# Reading a nanobody interface with the protease Prp, mutation by mutation

The target is the ribosomal processing cysteine protease Prp from Clostridium: MIEAVFNKKSDNLVSVIIKGHAESVEQGYDMVCSAVSAISQSILIGITEVLKLNIKYSLEDGFLSFSLDGIDENDILKCQVLMKTMLLGLKSIEISFSEYIVVKEVEEV

The starting binder is a nanobody (VHH): QLQLVESGGGLVQAGGSMRLSCAASRNIFITFMGWHRQAPGKQRELVAKIFLRQPDYADSVKGRFTISRDNTKNTVYLQMNSLKVEDTAVYYCAARLRIFGPAYWGQGTQVTVSS

Folding the sequences together gives this model.
């Protein structure tokens, strides 16, 4: 199962952690992995290469996280279209593939 | 199908330098790239990895090795400086197109560091 956890601060999405298996023989899981990879990697590219923002991110087998910590509020606001698109895109996958993905939102204190 | 071909290995004296290259058969801009190594009788270990502009290194090579990429040539490099005998291994290029997908491996290139 893939787990995607978005952290919120006020009305802003400020970080995400996505965990799952790097490889699977299960066809339904592999389809969801491809979709999640495409969406999450595209959003990270949008932030780093299109918006030219220097954010913290970590990449390992079956793991992606990134955070908007350390950038100013104006730049955080520029990311919100991308972050919210990622959230809603992953939730759309969850509706059809709930046995393979769960999407959570948590408030950061 | 992504194919990876390593080159640049060989014999070098301790304290020397060497640059490895990994040519990819297609665009690697959004690809997670890395170098691993396997010494005789040892497990394969991560040496360095890079995604976009963020490199990461094993503690044993920090400050001595540098990973870089040239997206126009679809090539990843490993610059190895201040080489030690314990750096002797077969060095493998690795790639992932998706964070939740299979890894692709090159055939490896031998690096031998003599004292």
């Amino acid at each position: 199962m893939i787990e995607a956890v978005f952290n919120k601060k006020s009305d802003n999405l400020v970080s995400v952690i996505i965990k799952g298996h790097a490889e699977s023989v299960e066809q339904g899981y592999d389809m969801v992995c491809s979709a999640v990879s495409a969406i999450s990697q595209s959003i990270l590219i949008g932030i780093t290469e299109v918006l030219k923002l220097n954010i913290k991110y970590s990449l390992e087998d079956g793991f992606l996280s990134f955070s908007l910590d350390g950038i100013d509020e104006n730049d955080i606001l520029k990311c919100q279209v991308l972050m919210k698109t990622m959230l809603l895109g992953l939730k759309s996958i969850e509706i059809s593939f709930s046995e393979y993905i769960v999407v959570k939102e948590v408030e950061e204190v | 199908q992504l194919q990876l071909v390593e080159s640049g290995g060989g014999l070098v004296q301790a304290g020397g330098s060497m640059r490895l290259s990994c040519a990819a058969s297609r665009n690697i801009f959004i690809t997670f790239m890395g170098w691993h190594r396997q010494a005789p009788g040892k497990q394969r270990e991560l040496v360095a990895k890079i995604f976009l502009r963020q490199p990461d290194y094993a503690d044993s090579v920090k400050g001595r090795f540098t990973i870089s990429r040239d997206n126009t040539k679809n090539t990843v490099y490993l610059q190895m400086n201040s080489l030690k005998v314990e750096d002797t291994a077969v060095y493998y290029c690795a790639a992932r197109l998706r964070i939740f997908g299979p890894a692709y491996w090159g055939q490896g290139t031998q690096v031998t560091v003599s004292s």

The site on Prp combines a helical stretch, running roughly from C33 to E49, with strands that include I18, K19, Y57 to E60, F63 and L64. The nanobody faced it with all three binding loops, CDR1, CDR2 and CDR3. Residues are numbered sequentially along each chain, not by an antibody scheme.

Every structure here was computed, and every effect on binding is a judgment of a predicted interface, not a measurement. Each step was made on the running best, which changed only when a variant outranked it.

## Step 1: L97->P

In the binder's CDR3, L97 made a backbone hydrogen bond to target Q41. With L97->P, predicted binding came out stronger than for the starting design, and the mutation was carried forward.

Proline kept that bond, while binder K49 gained a salt bridge to target E60, and binder I99 and F100 picked up contacts with target E60 and S37, respectively. Proline restricts the backbone, so it may have held CDR3 in a shape suited to the site.

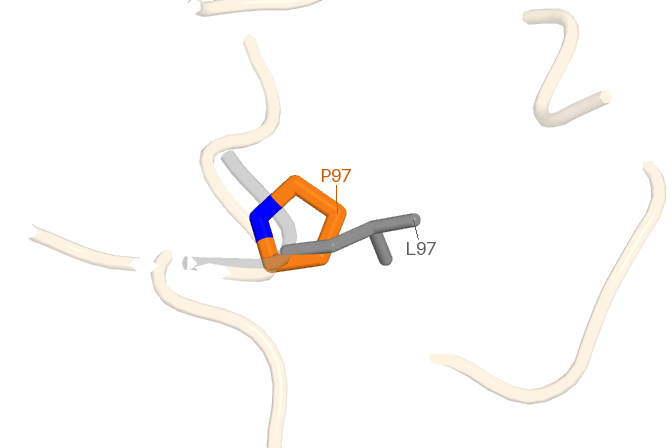
L97->P, with the old side chain in gray and the new in orange; target residues, blue in other close-ups, are too distant to appear. Each close-up shows one of several predicted models, with close polar atoms joined by dashes; the text goes by what most predictions agree on, which may be fewer bonds.

## Step 2: R53->Y

Binder R53, in CDR2, formed a salt bridge with target E49, although it also lay near the positive charge of target K52. Once R53->Y was introduced, the modelled interaction weakened, so arginine stayed.

Tyrosine only grazed E49. Losing the salt bridge probably cost more than was gained by removing the repulsion from K52.

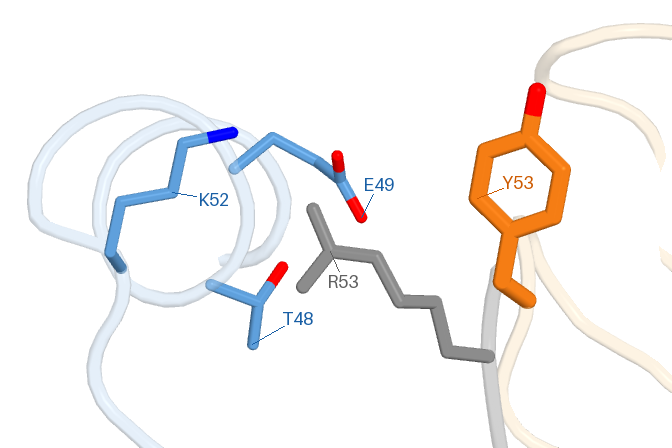
R53->Y beside target T48, E49 and K52.

## Step 3: F51->L

F51 in CDR2 rested against target L44, I45, Y57 and L59, with a backbone hydrogen bond to Y57. The binder with F51->L was expected to bind less avidly than the running best and was set aside.

Leucine retained L44, Y57 and the hydrogen bond but lost I45 and L59. Among other shifts, the salt bridge from binder K49 to target E60 disappeared. Leucine may have covered this hydrophobic patch less fully, with no polar group to compensate.

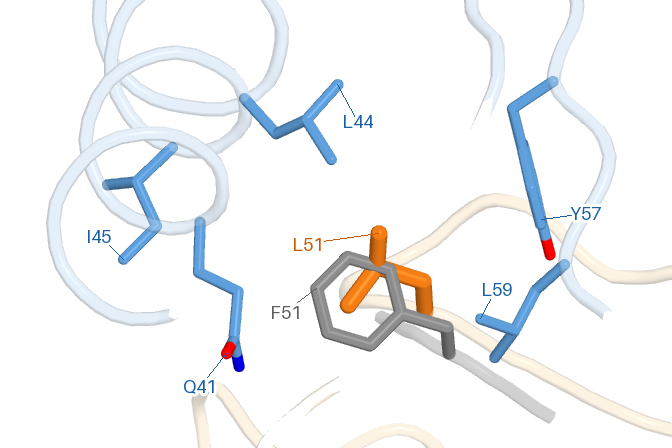
F51->L among target Q41, L44, I45, Y57 and L59.

## Step 4: R98->L

R98 in CDR3 made a salt bridge to target D30, hydrogen-bonded to S34 and lay against S34 and S37. Introduced into the binder, R98->L left predicted affinity roughly conserved, and the running best kept R98.

Leucine still touched both serines but made neither polar interaction. Those bonds apparently added little net benefit, as can happen when water competes for the same groups.

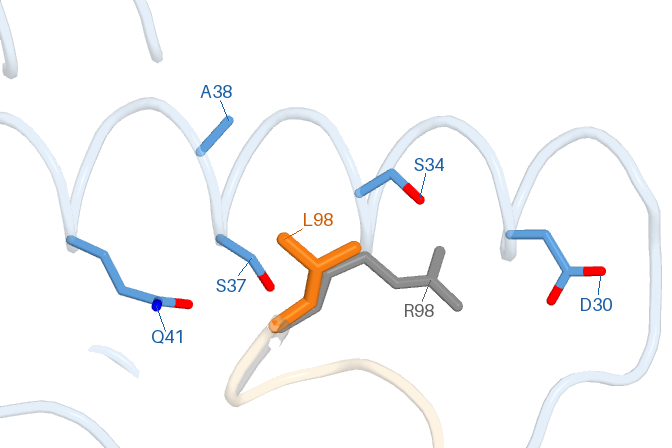
R98->L near target D30, S34 and S37.

## Step 5: K49->R

Binder K49, in CDR2, hydrogen-bonded to the backbone of target L59 and paired with the charge of E60. The model suggested that K49->R hindered recognition of the target, so lysine remained.

Arginine made both of the same interactions. However, binder I99 lost its contact with target E60 and its backbone bond to G62, and a hydrogen bond from binder Q54 moved from target Y57 to I55. The bulkier cation may have unsettled its neighbours.

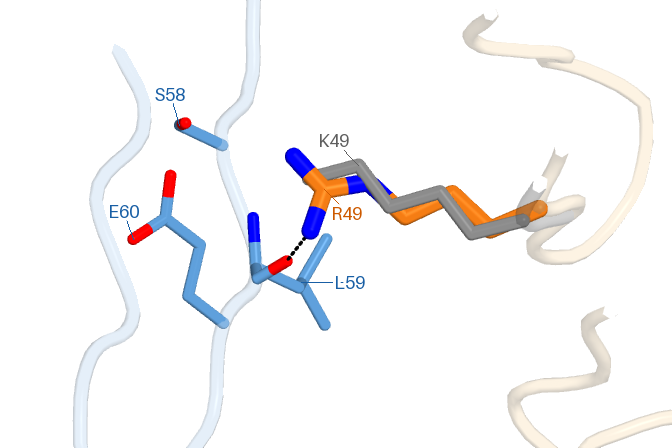
K49->R alongside target S58, L59 and E60.

## Step 6: F51->N

The binder's F51 ring spanned target L44, I45, Y57 and L59. With F51->N, computed binding came out about equal to the running best, which stayed as it was.

Asparagine kept the backbone bond to Y57 and the contact with L59, and added a hydrogen bond to the L59 backbone. Binder L52 took over contact with target L44. Together, these may have offset the missing ring.

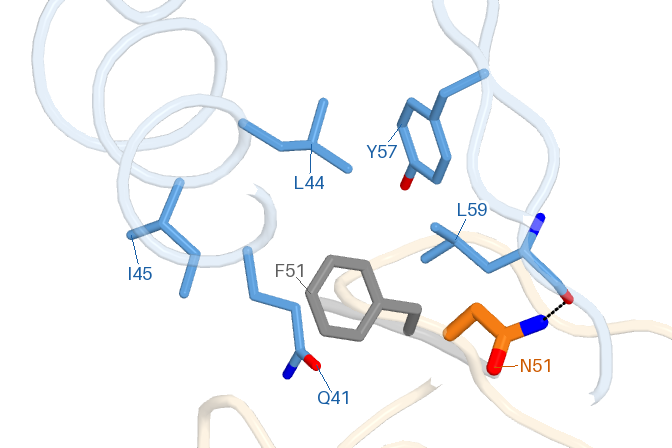
F51->N with target L44, I45, Y57 and L59.

## Step 7: I30->V

In CDR1, I30 leaned on I45 of the target helix. Once I30->V was introduced, the predicted interaction persisted essentially unaltered, and the mutation was not adopted.

Valine still reached I45, suggesting that isoleucine's extra carbon contributed little here.

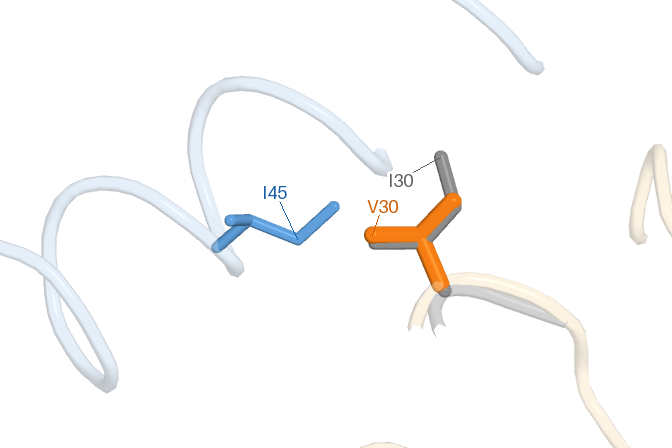
I30->V opposite target I45.

## Step 8: I30->T

The same binder isoleucine, still against target I45, next became threonine. The binder with I30->T was predicted to bind more avidly than the running best, and it took over that role.

Threonine also touched I45, and the contacts do not explain the gain. It resembles valine in shape but carries a hydroxyl, which might suit a partly water-exposed position.

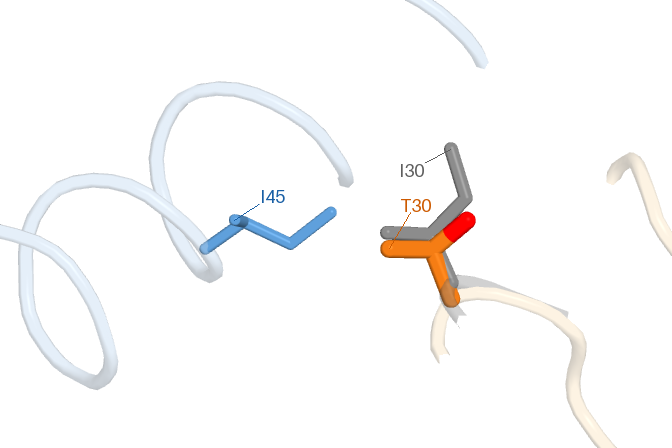
I30->T next to target I45.

## Step 9: I99->H

I99 in CDR3 nestled among target Q41, L59, E60 and L64, with backbone hydrogen bonds to Q41 and G62. Introduced into the binder, I99->H severely compromised predicted affinity and was dropped.

Histidine preserved both bonds and most contacts, trading E60 for S37, but neighbouring binder F100 lost touch with target F63 and L64. A wider, more polar ring probably fitted poorly here and disturbed the residue next door.

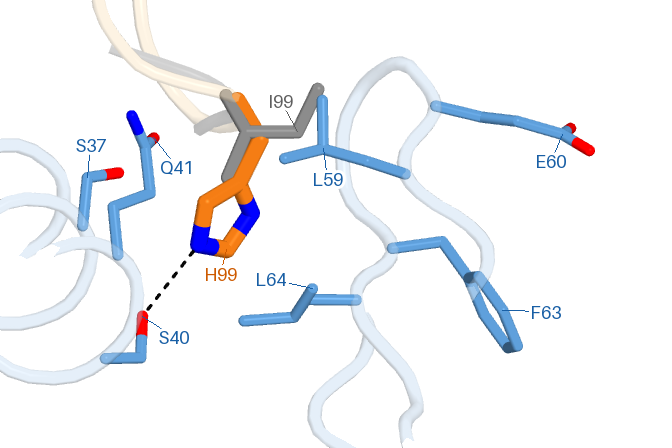
I99->H surrounded by target S37, Q41, L59, E60 and L64.

## Step 10: Q54->M

Binder Q54, in CDR2, lay against target Y57 and hydrogen-bonded to its backbone. The model indicated that Q54->M hindered recognition, and glutamine was retained.

Methionine touched target T48, I55 and Y57 and bonded to Y57 through its own backbone, while binder I99 lost contact with target E60. Broader contact apparently could not replace the hydrogen bond from glutamine's side chain.

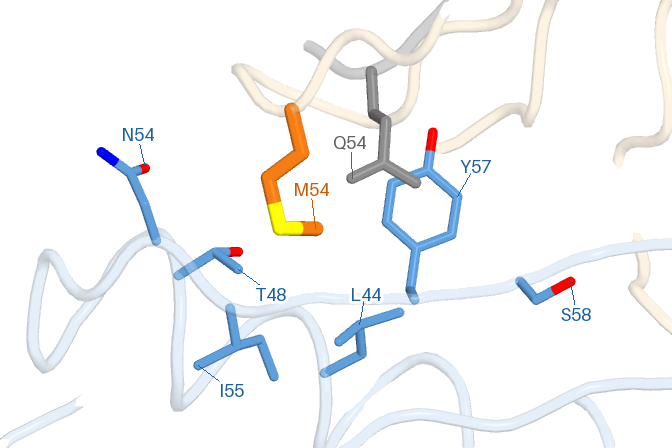
Q54->M near target T48, I55 and Y57.

## Step 11: F51->N

This mutation returned in a binder now carrying T30, where F51 contacted target L44, Y57 and L59. With F51->N, predicted binding came out weaker than for the running best, so F51 stayed.

Asparagine made the same contacts as in step 6. This time, though, binder K49 lost its hydrogen bond to the target L59 backbone, and binder L52 left target I45. The compensation for the ring seems to have been fragile, so a neutral result need not transfer between backgrounds.

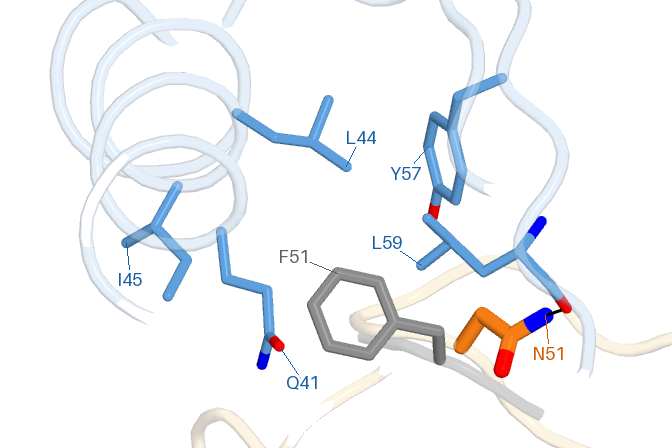
F51->N with target Q41, L44, Y57 and L59.

## Step 12: F100->Q

F100 in CDR3 sat in a pocket formed by target I18, K19, G20, C33, V36, S37, G62, F63 and L64, with a backbone hydrogen bond to S37. Once F100->Q was introduced, the modelled interaction weakened sharply, and the variant was discarded.

Glutamine touched only C33 and S37. The backbone bond vanished, as did the salt bridge from binder R96 to target D61. A flexible, polar side chain was probably a poor substitute for a ring filling this largely hydrophobic pocket.

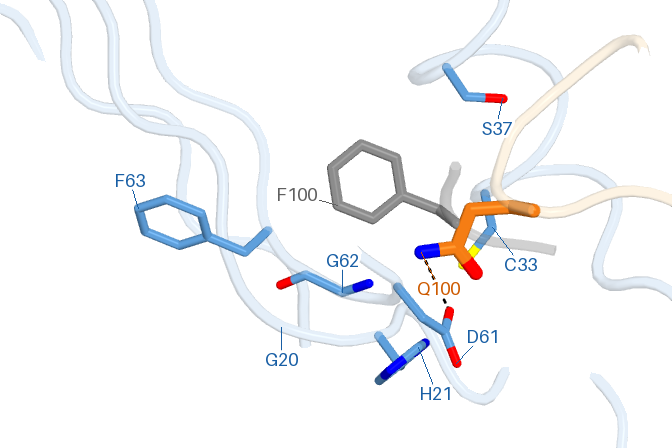
F100->Q among target G20, C33, S37, G62 and F63.

## Step 13: F32->R

F32 in CDR1 rested on target L59. The binder with F32->R was expected to bind about as avidly as the running best and did not replace it.

Arginine hydrogen-bonded to the L59 backbone and formed a salt bridge with target D61, but binder D56 now sat near the like charge of target E60. The polar gains may have been cancelled by that repulsion and the lost hydrophobic contact.

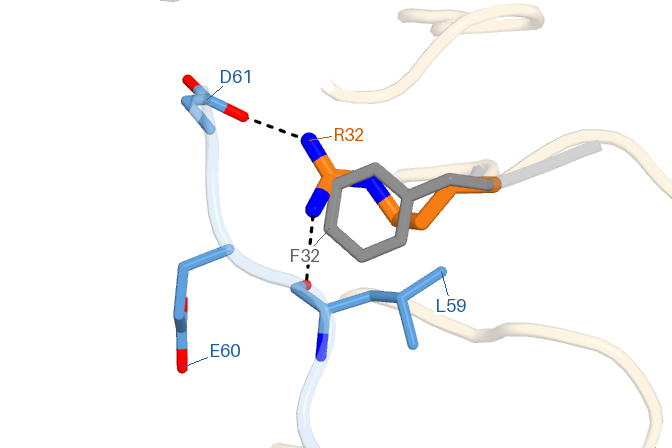
F32->R beside target L59, E60 and D61.

## Step 14: F51->V and F100->H

Two binder rings changed together: F51, which covered target L44, Y57 and L59, and F100, which filled the pocket around target V36. Introduced as a pair, F51->V and F100->H greatly compromised computed affinity, and neither was kept.

Valine lost L44. Histidine hydrogen-bonded to the backbones of target G20 and C33 and reached I2 and H21, but gave up much of the pocket, including I18, F63 and L64. The pocket change is a plausible culprit given step 12, although the two effects cannot be separated.

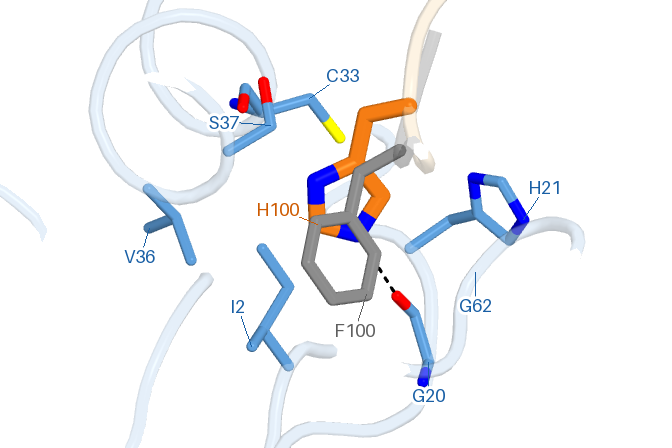
F100->H with target I2, G20, H21, C33, V36 and S37.

## Step 15: I99->V

Binder I99 still contacted target Q41, L59, E60 and L64. The model suggested that I99->V enhanced recognition of the target, and valine joined P97 and T30 in the running best.

Valine kept the backbone bonds to target Q41 and G62 and, in this structure, shed only the E60 contact. No new contact explains the gain. Taken with the histidine result, it suggests a tight space that prefers a compact hydrophobic side chain.

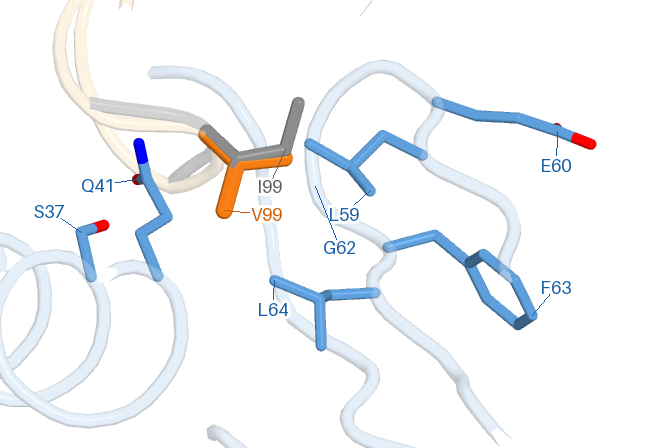
I99->V amid target Q41, L59, E60, G62 and L64.

## Step 16: K49->Y and P102->N

Binder K49 held the target's L59 backbone and E60 side chain, while P102 in CDR3 only brushed target A22 and E23. With K49->Y and P102->N, predicted binding came out weaker than for the running best, and both were left behind.

Tyrosine lay against L59 without either of lysine's polar interactions, and asparagine found no stable partner on the target. The lost salt bridge and hydrogen bond could account for the decline, but removing proline may also have loosened CDR3.

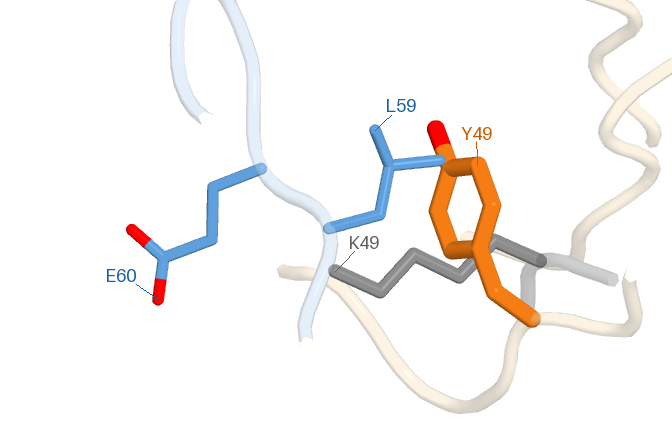
K49->Y next to target L59 and E60.

## Step 17: F100->L and A103->I

Both mutations fell in CDR3, where F100 occupied the target pocket and A103 made no lasting contact. Once F100->L and A103->I were introduced, the computed interaction became far weaker, so the running best stood.

Leucine kept the backbone bond to target S37 and touched I2, I18, C33, V36 and G62, but no longer reached K19, G20, F63 or L64. Binder I103 remained without a steady partner. Hydrophobicity alone may not satisfy this pocket, though an indirect effect of I103 cannot be excluded.

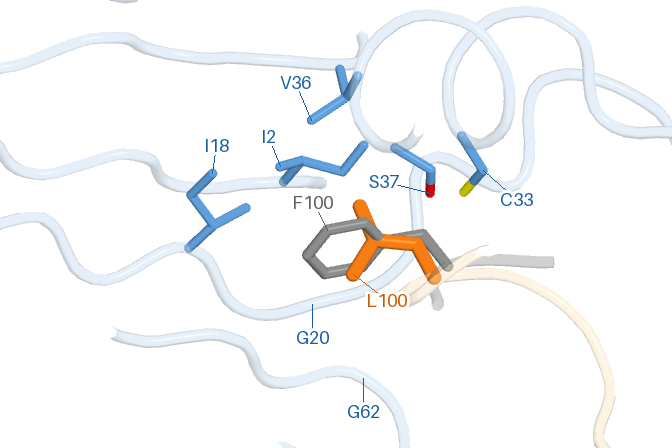
F100->L among target I2, I18, C33, V36 and G62.

## Step 18: F32->L and F51->Y

Binder F32 now touched target L59 and E60, while binder F51 covered target L44, Y57 and L59. The binder with F32->L and F51->Y was predicted to bind more avidly than the running best, and both mutations were kept.

Each new residue preserved its predecessor's contacts, and tyrosine added a hydrogen bond to target Q41. Target Y57 also gained a contact from binder L52 and a backbone bond from binder R53. Adding a hydroxyl while keeping the ring is an attractive explanation, but neither mutation was tested alone.

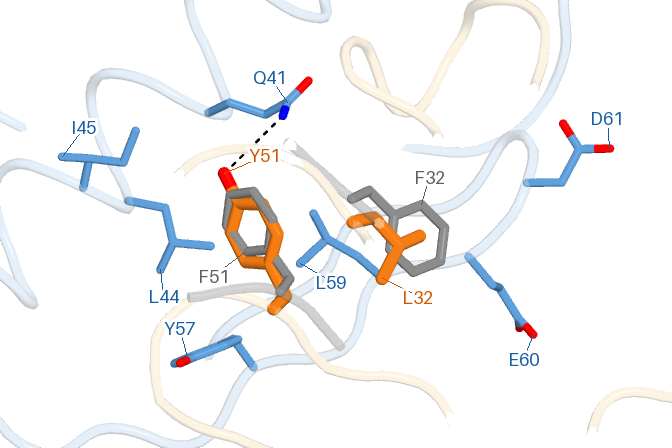
F32->L and F51->Y with target Q41, L44, Y57, L59 and E60.

## The overall best design

The top-ranked design carried I30->T, F32->L, F51->Y, L97->P and I99->V. Its predicted binding was far better than that of the start, and its interface was modelled with confidence.

Its sequence: QLQLVESGGGLVQAGGSMRLSCAASRNIFTTLMGWHRQAPGKQRELVAKIYLRQPDYADSVKGRFTISRDNTKNTVYLQMNSLKVEDTAVYYCAARPRVFGPAYWGQGTQVTVSS

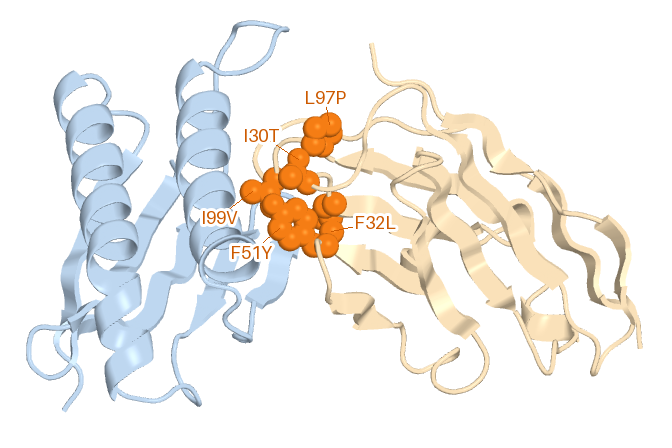
The whole final complex, with the target in pale blue, the binder in pale orange and side chains that differ from the start as orange spheres.

## What Prp wants from a binder

The predictions favor an interface anchored by CDR3: phenylalanine at binder position 100 in the pocket lined by target I18, V36, F63 and L64, a compact valine at 99, and proline at 97. The backbone of this stretch hydrogen-bonds to target S37, Q41 and G62.

In CDR2, they favor an aromatic residue at 51 over target L44, Y57 and L59, with tyrosine ranking best when accompanied by binder L32. Around it, they prefer lysine at 49 for target L59 and E60, arginine at 53 for target E49, and glutamine at 54 for the target Y57 backbone. In CDR1, threonine at 30 is preferred opposite target I45. Binder positions 32 and 98 appear more tolerant, each accepting a charged or a hydrophobic side chain.

Above all, the predictions argue against replacing binder F100 or putting histidine at 99. They also discourage shrinking residue 51 or exchanging the polar residues at 49, 53 and 54, where even lysine to arginine lowered predicted affinity.